The starting design was a nanobody modelled against a GNAT superfamily N-acetyltransferase from Nonomuraea, where it lay across a helix and a neighboring strand. Both the structures and the effects described here were computed, and no binding was measured.

Target sequence: MSWMSAEQAAAWHAVVAASIGHDLPGESAPTPEQVHARLTTAAPDGRRLFWLAAEDDGAVVGVAGLRLFTEQGRDHLAELELHVHPDRRRRGVGSHLLTTAIFAVQVERRRGLLTSAVADGPGDAFCAARGFLRHLTLSHVLLDLAGADDSAADASHPGYERIAEIESVNAEDDARVLAVNRRLGFLPYRRTHEYRLDVTP

Starting nanobody: QVQLVESGGGLVQAGGSLRLSCAASGSISSDALMGWYRQAPGKQRELVATIFEINITQYADSVKGRFTISRDNAKNTVYLQMNSLKPEDTAVYYCRHASLEGGRLEQYWGQGTQVTVSS

Predicted structure:
């Protein structure tokens, strides 16, 4: 499907929030509003397709999204987002969502399927086992503004409280950028792997 | 090799019901995704419903609440109960058996069954 209702976006959010709470304890999950906005905002540079997998009682246990790039030079690619509720993993839900997505990639005449996974996490293992090839590792670094002096900012404004951190995401082997980030006080907190699956038409 | 035989299509008035069947035979994978896709004239083939085991399903948004997919493992048969049919549901419906082997999609299709919904 290429459209998502508020109810569907809420189900998607529930799977994502459960996954973050399980895999990345201590990290804040996106709000339902943030997920809804991301999933329902028109993509100016492409099309989106979505799939939800549910049990008999209607509980959504897995979600997949496909972004079909339309920019010249990238229109042979698609990007996969895939989440399985942690209580339903290792039961084939992820593989079945992937087989659905790969067929759509073939129908849309895309030759490469991109995805990312947190290093050493269940997504990393899933991608490796399914024939995705790693081609880039990214270091995620944060600058914590909560310890910085906020005397020049209006901290009473609710919007200001939500800007407590600045994130930078850089290739792990880019020594110059990483050195600049260290001098500015950014600290590494997460690594992700960028994966590609070549898809035969 | 997996062979898939669809049956149950036909002509029906809007608001009516049909039940499609897909009998599978051959080297059936126990962990394969079974499902129904459809293709209307001039359109791309699209997912209608899928089932893994007996209780994990996906539905296209346009059919959710009207169509129900089910599976009888003893007969290696997948069913699609289609209720409250609309003219927009007119298409050739294809049964699919799909699995992944080391990142390689292995898929088999039936020959399709025509569903025509008149207004």
């Amino acid at each position: 499907m290429s459209w998502m209702s508020a109810e569907q976006a809420a189900a998607w959010h529930a799977v994502v929030a459960a996954s973050i709470g399980h895999d990345l304890p201590g990290e804040s999950a996106p709000t339902p509003e943030q997920v809804h906005a991301r999933l329902t905002t028109a993509a100016p540079d492409g099309r989106r397709l979505f799939w939800l997998a549910a049990e008999d009682d209607g509980a959504v246990v897995g979600v997949a999204g496909l972004r079909l790039f339309t920019e010249q030079g990238r229109d042979h690619l698609a990007e996969l987002e895939l989440h399985v509720h942690p209580d339903r993993r290792r039961r084939g839900v992820g593989s079945h969502l992937l087989t659905t997505a790969i067929f759509a990639v073939q129908v849309e005449r895309r030759r490469g399927l991109l995805t990312s996974a947190v290093a050493d996490g269940p997504g990393d293992a899933f991608c490796a086992a399914r024939g995705f090839l790693r081609h880039l590792t990214l270091s995620h670094v944060l600058l914590d503004l909560a310890g910085a002096d906020d005397s020049a900012a209006d901290a009473s404004h609710p919007g200001y409280e939500r800007i407590a951190e600045i994130e930078s995401v850089n290739a792990e082997d880019d020594a110059r950028v990483l050195a600049v980030n260290r001098r500015l006080g950014f600290l590494p907190y997460r690594r992700t792997h960028e994966y590609r699956l070549d898809v035969t038409p | 090799q997996v062979q898939l035989v669809e049956s149950g299509g036909g002509l029906v008035q809007a608001g009516g019901s049909l039940r499609l069947s897909c009998a599978a035979s051959g080297s059936i994978s126990s962990d394969a995704l079974m499902g129904w896709y459809r293709q209307a004239p001039g359109k791309q083939r699209e997912l209608v419903a899928t089932i893994f085991e007996i209780n994990i399903t996906q539905y296209a948004d346009s059919v959710k609440g009207r169509f129900t997919i089910s599976r009888d493992n003893a007969k290696n048969t997948v069913y699609l109960q289609m209720n409250s049919l609309k003219p927009e549901d007119t298409a050739v419906y294809y049964c699919r058996h799909a699995s992944l082997e080391g990142g390689r999609l292995e898929q088999y299709w039936g020959q399709g069954t025509q569903v025509t919904v008149s207004s």

Residues are numbered sequentially along each chain, without an antibody numbering scheme, and belong to the binder unless marked as the target's. CDR2 ran beside the strand, with backbone hydrogen bonds from T57 to target A54 and from N55 to target D56. L33 and F52 met target H96 on the helix, while L100 and L105 of CDR3 covered target L98, T99 and I102. Framework residues Y37 and W109 lay against target F103.

The first design carried I54T+R104S. I54 in CDR2 had only grazed target D56, and R104 in CDR3 had no consistent partner. The pair was computed to be favorable and became the running best. Neither new side chain added a contact, and G103 lost a backbone hydrogen bond to target R130, so the contacts did not explain the gain.

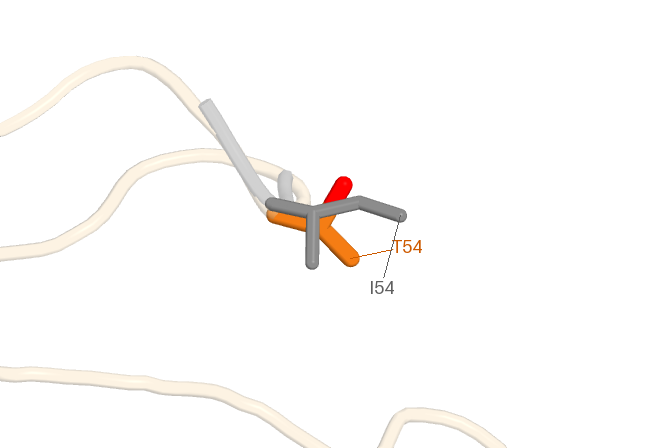
Close-up of I54T, with the old side chain gray and the new one orange; target residues, blue in other close-ups, are too distant to be drawn. Here and below, any dashes link polar atoms that lie close in one sampled model; the text goes by what most predictions agree on, which may be fewer bonds.

I56V shortened a CDR2 side chain that had rested on target E55. The design ranked lower, and isoleucine stayed. V56 touched target A53, V61 and V93 instead, and L100 reached target R130. Valine has one carbon fewer and may have filled this largely nonpolar patch less well.

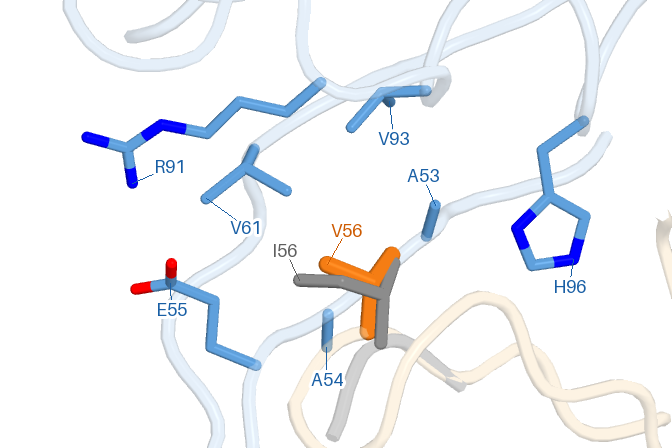
I56V among target A53, A54, E55, V61, R91, V93 and H96.

S99G removed a CDR3 side chain in marginal contact with target T99. The predicted effect was negative, and the mutation was dropped. Glycine kept that marginal contact, but the hydrogen bonds from N55 to target D56 and from R96 to target T99 disappeared, as did the contact of F52 with target R91. A more flexible loop may have unsettled the wider interface.

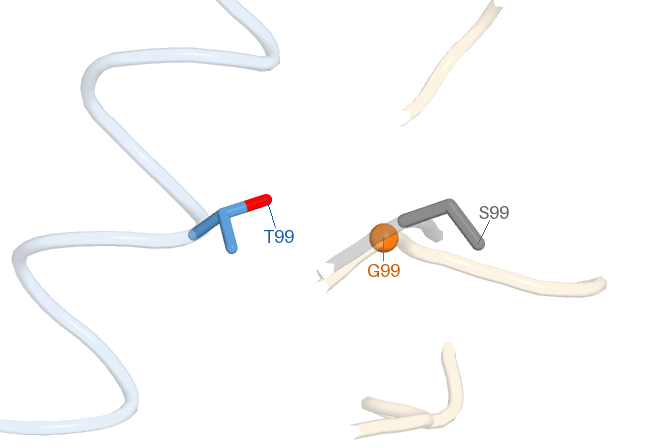
S99G beside target T99.

In T57I+G103N, the threonine had been hydrogen-bonded to the backbone of target A54, and the glycine had skimmed target A129, R130, G131 and L197. This was a far poorer predicted binder and was discarded. It could not be placed reliably on the target. Losing the threonine hydroxyl may have weakened the strand pairing, although the two mutations were not separated.

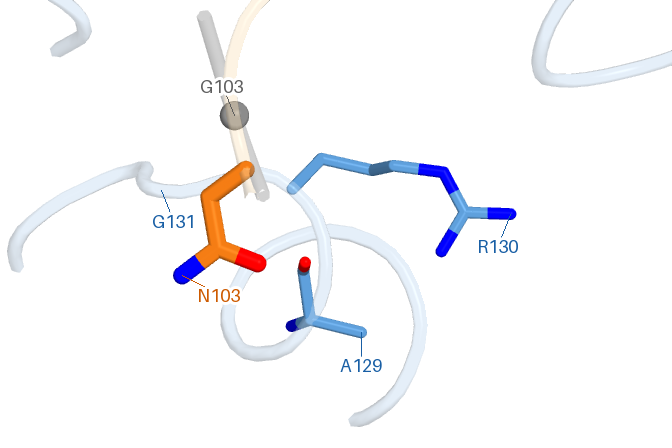
G103N, overlaid on the earlier design's pose, with target A129, R130 and G131.

Q58V replaced a CDR2 glutamine that lay against target A53 and hydrogen-bonded to target T100. It was predicted to be advantageous and was carried forward. V58 sat against target W51 and A53, while I56 gained target V93 and L100 exchanged target S95 for I102. A compact, β-branched side chain probably suited this nonpolar strand surface enough to outweigh the lost hydrogen bonds, including that from R96 to target T99.

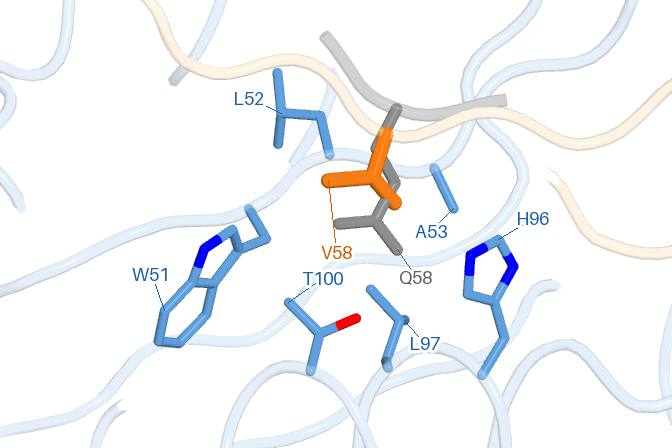
Q58V with target W51, L52, A53, H96, L97 and T100.

G103D put a carboxylate on a CDR3 residue whose backbone, in the model of the running best, bonded to that of target R130. The mutation was predicted to be tolerated, with no clear gain, and glycine was retained. D103 only brushed target A129, R130 and G131, suggesting that this edge had room for a side chain but offered aspartate no useful partner.

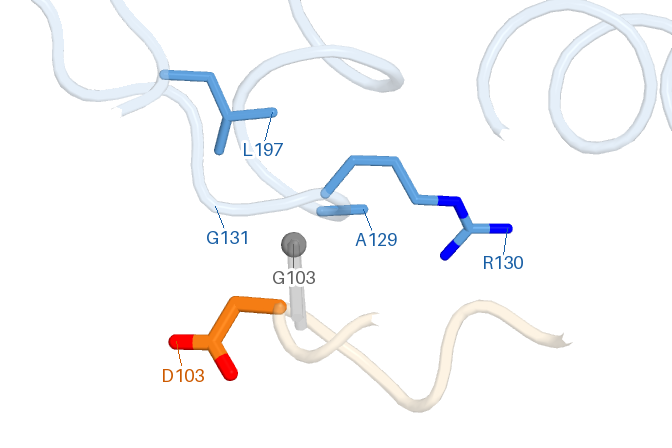
G103D near target A129, R130, G131 and L197.

V58N placed an amide where valine had contacted target W51 and A53. The design ranked far lower and was set aside. N58 touched target W51 and L52 and bonded to the L52 backbone, while Q44 lost its hydrogen bond to target V107. The new bond probably did not repay the cost of burying a polar group.

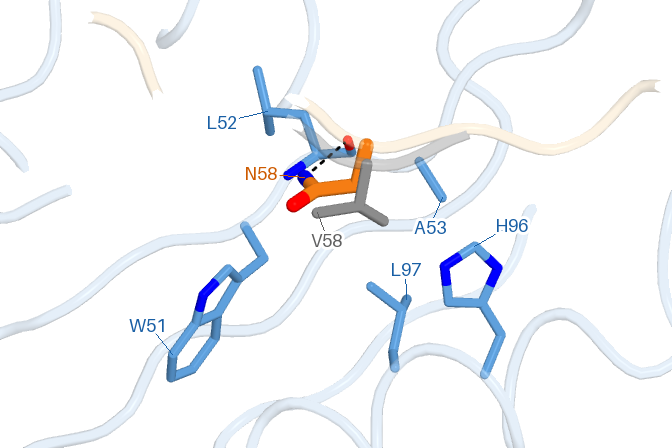
V58N with target W51, L52, A53, H96 and L97.

V58Y brought an aromatic ring to the same site on target W51 and A53. It was computed to be strongly unfavorable, so valine remained. Y58 kept only target W51, and the bond from Q44 to target V107 was again lost. The ring was likely too large to settle where valine had.

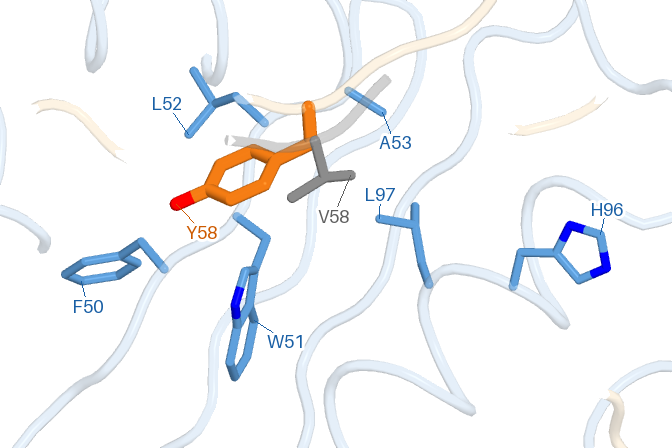
V58Y with target F50, W51, L52, A53, H96 and L97.

I56W enlarged the side chain that now leaned on target V93. The predicted effect was strongly negative, and the running best was unchanged. W56 spread over target E55, V61, R91 and V93, while L100 lost target I102. Despite its wider reach, the indole may have been too bulky for the rest of the binder to seat well.

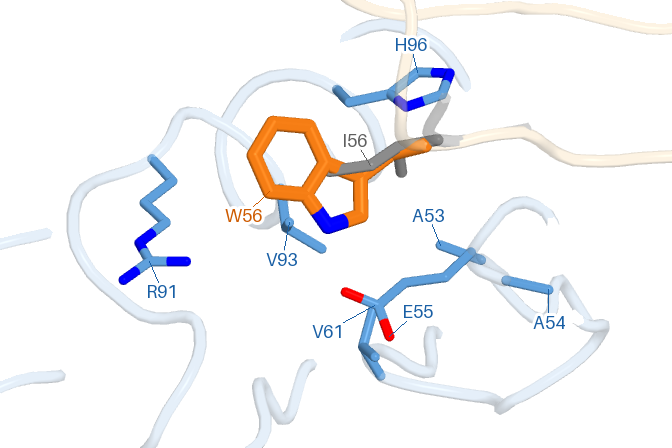
I56W among target A53, A54, E55, V61, R91, V93 and H96.

L33Q exchanged a CDR1 leucine lying on target H96 and T99 for a polar residue. The design ranked higher and became the running best. Q33 preserved both contacts and added hydrogen bonds to target T100 and the backbone of target H96. This stretch of helix offered polar partners that leucine could not use, which likely explained the gain.

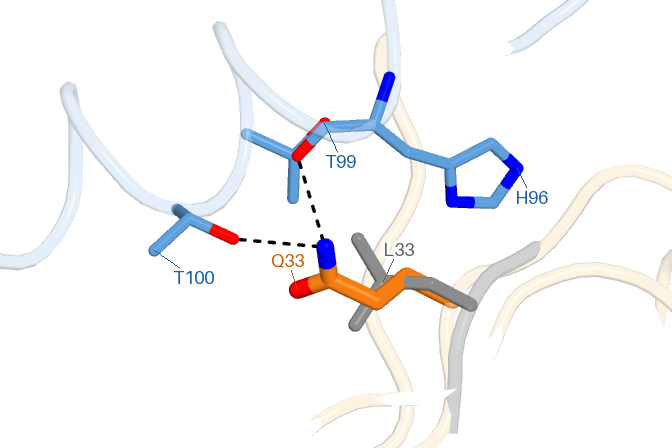
L33Q facing target H96, T99 and T100.

A32T+I56M+R96E+G103Y altered all three CDRs. A32 had no regular partner, and R96 lay against target F103. I56 lightly touched target A53, A54, E55 and V61 in this model, as G103 did target R130, G131 and L197. The combination was predicted to be severely damaging and was not kept. No dependable binding arrangement emerged. The charge reversal at binder position 96 and the loss of I56 were both plausible causes, but neither was isolated.

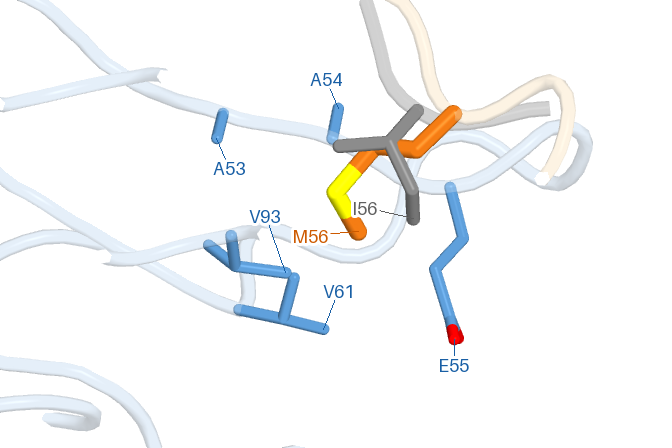
I56M with target A53, A54, E55, V61 and V93.

I56Q changed only the isoleucine bordering target A53, A54, E55 and V61. The result was a much poorer predicted binder, and I56 was retained. The complex was too uncertain to assign contacts, but an amide was probably ill suited to the alanines and valine nearby.

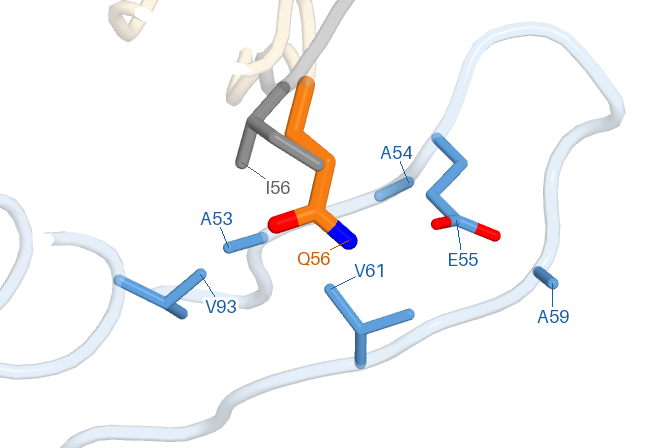
I56Q, overlaid on the earlier design's pose, with target A53, A54, E55, A59, V61 and V93.

The next design was Q33A+F52G+L100F+E106D. Q33 had bonded to target H96 and T100, F52 had covered target G92 and H96, L100 had touched target L98, and E106 had no lasting contact. Together the mutations were computed to be favorable, and all four were carried forward. F100 stretched across target S95, L98, T99, I102 and R130. A33 still met target H96, G52 scarcely reached it, and D106 remained free. Elsewhere, R45 gained target F103, T50 target H96 and E53 target R91, while N55 lost its bond to target D56 and R96 left target F103. Broader aromatic packing and less bulk around target H96 may both have helped, but no single mutation could be credited.

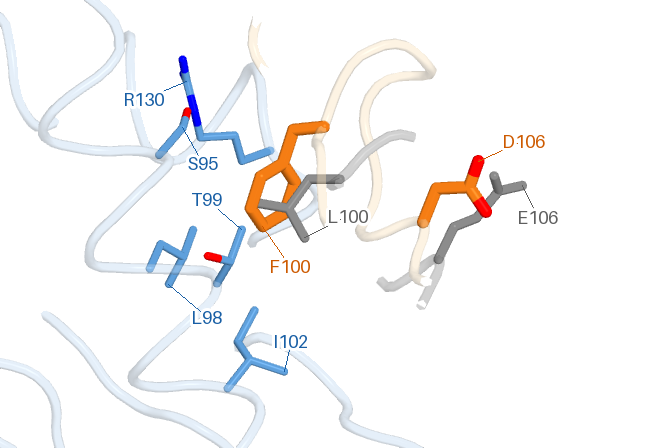
L100F and E106D, with target S95, L98, T99, I102 and R130.

I56F+A98L enlarged two side chains: I56, now nested among target A53, A54, E55, V61 and V93, and A98 of CDR3, on target T99. The design ranked far lower and was dropped. F56 lost target A53 but formed a hydrogen bond with target H96, and L98 extended to target I102 and F103. The binder shifted, taking Q44 away from target V107 and R45 from target F103, although other contacts formed. Added bulk at either site may have pushed it out of position.

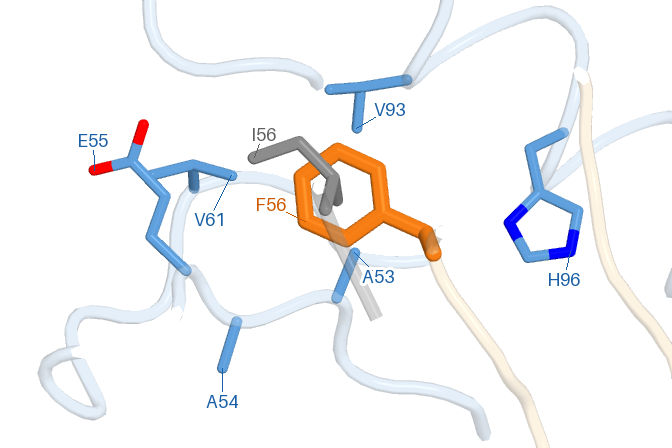
I56F among target A53, A54, E55, V61, V93 and H96.

A33N introduced an amide where alanine touched target H96. The predicted effect was neutral, and alanine stayed. N33 kept that contact and bonded to target T99, while F100 lost target S95, so the gain and loss may have cancelled.

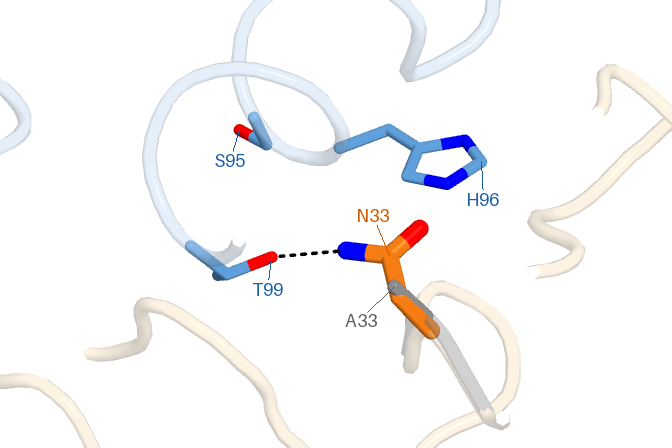
A33N beside target S95, H96 and T99.

E53Q+N55S changed two CDR2 residues, of which E53 had contacted target R91 and N55 had only skirted target A54 and D56. The design ranked about level with the running best and was not adopted. Q53 no longer held target R91, and S55 was as loosely engaged as asparagine, suggesting that neither side chain contributed much.

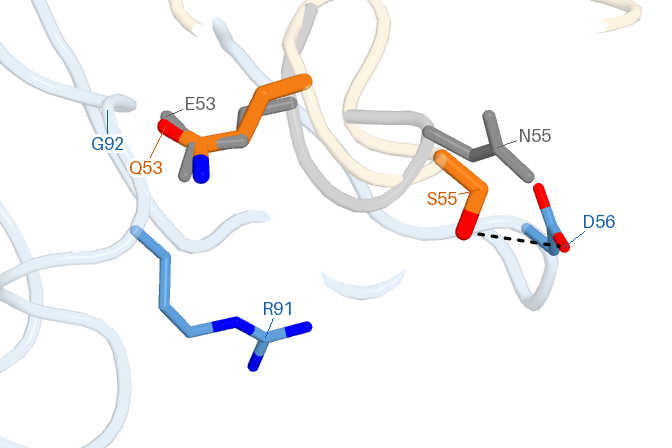
E53Q and N55S near target D56, R91 and G92.

The best design overall was therefore the one produced by Q33A+F52G+L100F+E106D. It differed from the start by L33A+F52G+I54T+Q58V+L100F+R104S+E106D, was a far better predicted binder, and had a confidently modelled interface.

Final nanobody: QVQLVESGGGLVQAGGSLRLSCAASGSISSDAAMGWYRQAPGKQRELVATIGETNITVYADSVKGRFTISRDNAKNTVYLQMNSLKPEDTAVYYCRHASFEGGSLDQYWGQGTQVTVSS

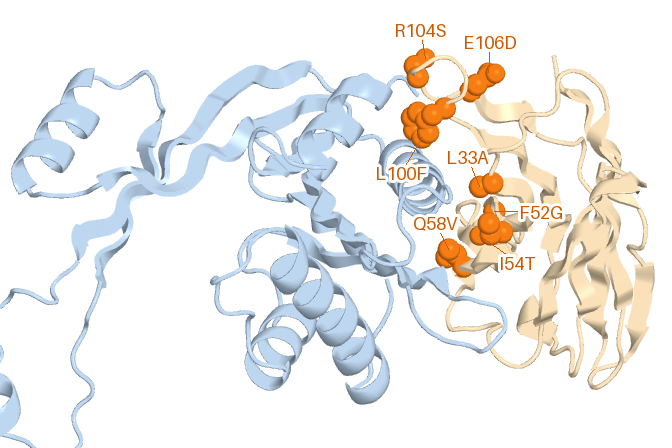
The whole final complex, with the target pale blue, the binder pale orange and the side chains that differ from the start shown as orange spheres.

Overall, the predictions favored a binder that held both the target's strand and its helix. On the strand, T57 paired with target A54, flanked by branched aliphatic side chains: isoleucine at position 56, near target V61 and V93, and valine at 58, on target W51 and A53. On the helix, Y37, R45 and W109 surrounded target F103, and L105 covered target T99 and I102, though none of these was varied. Phenylalanine at binder position 100 was favored as part of a set that included small residues at 33 and 52, and position 33 also accepted amides able to bond to the helix. The predictions argued against glycine at binder position 99, a shorter side chain at 56 and, most clearly, polar or aromatic residues at 56 and 58, even when these added contacts.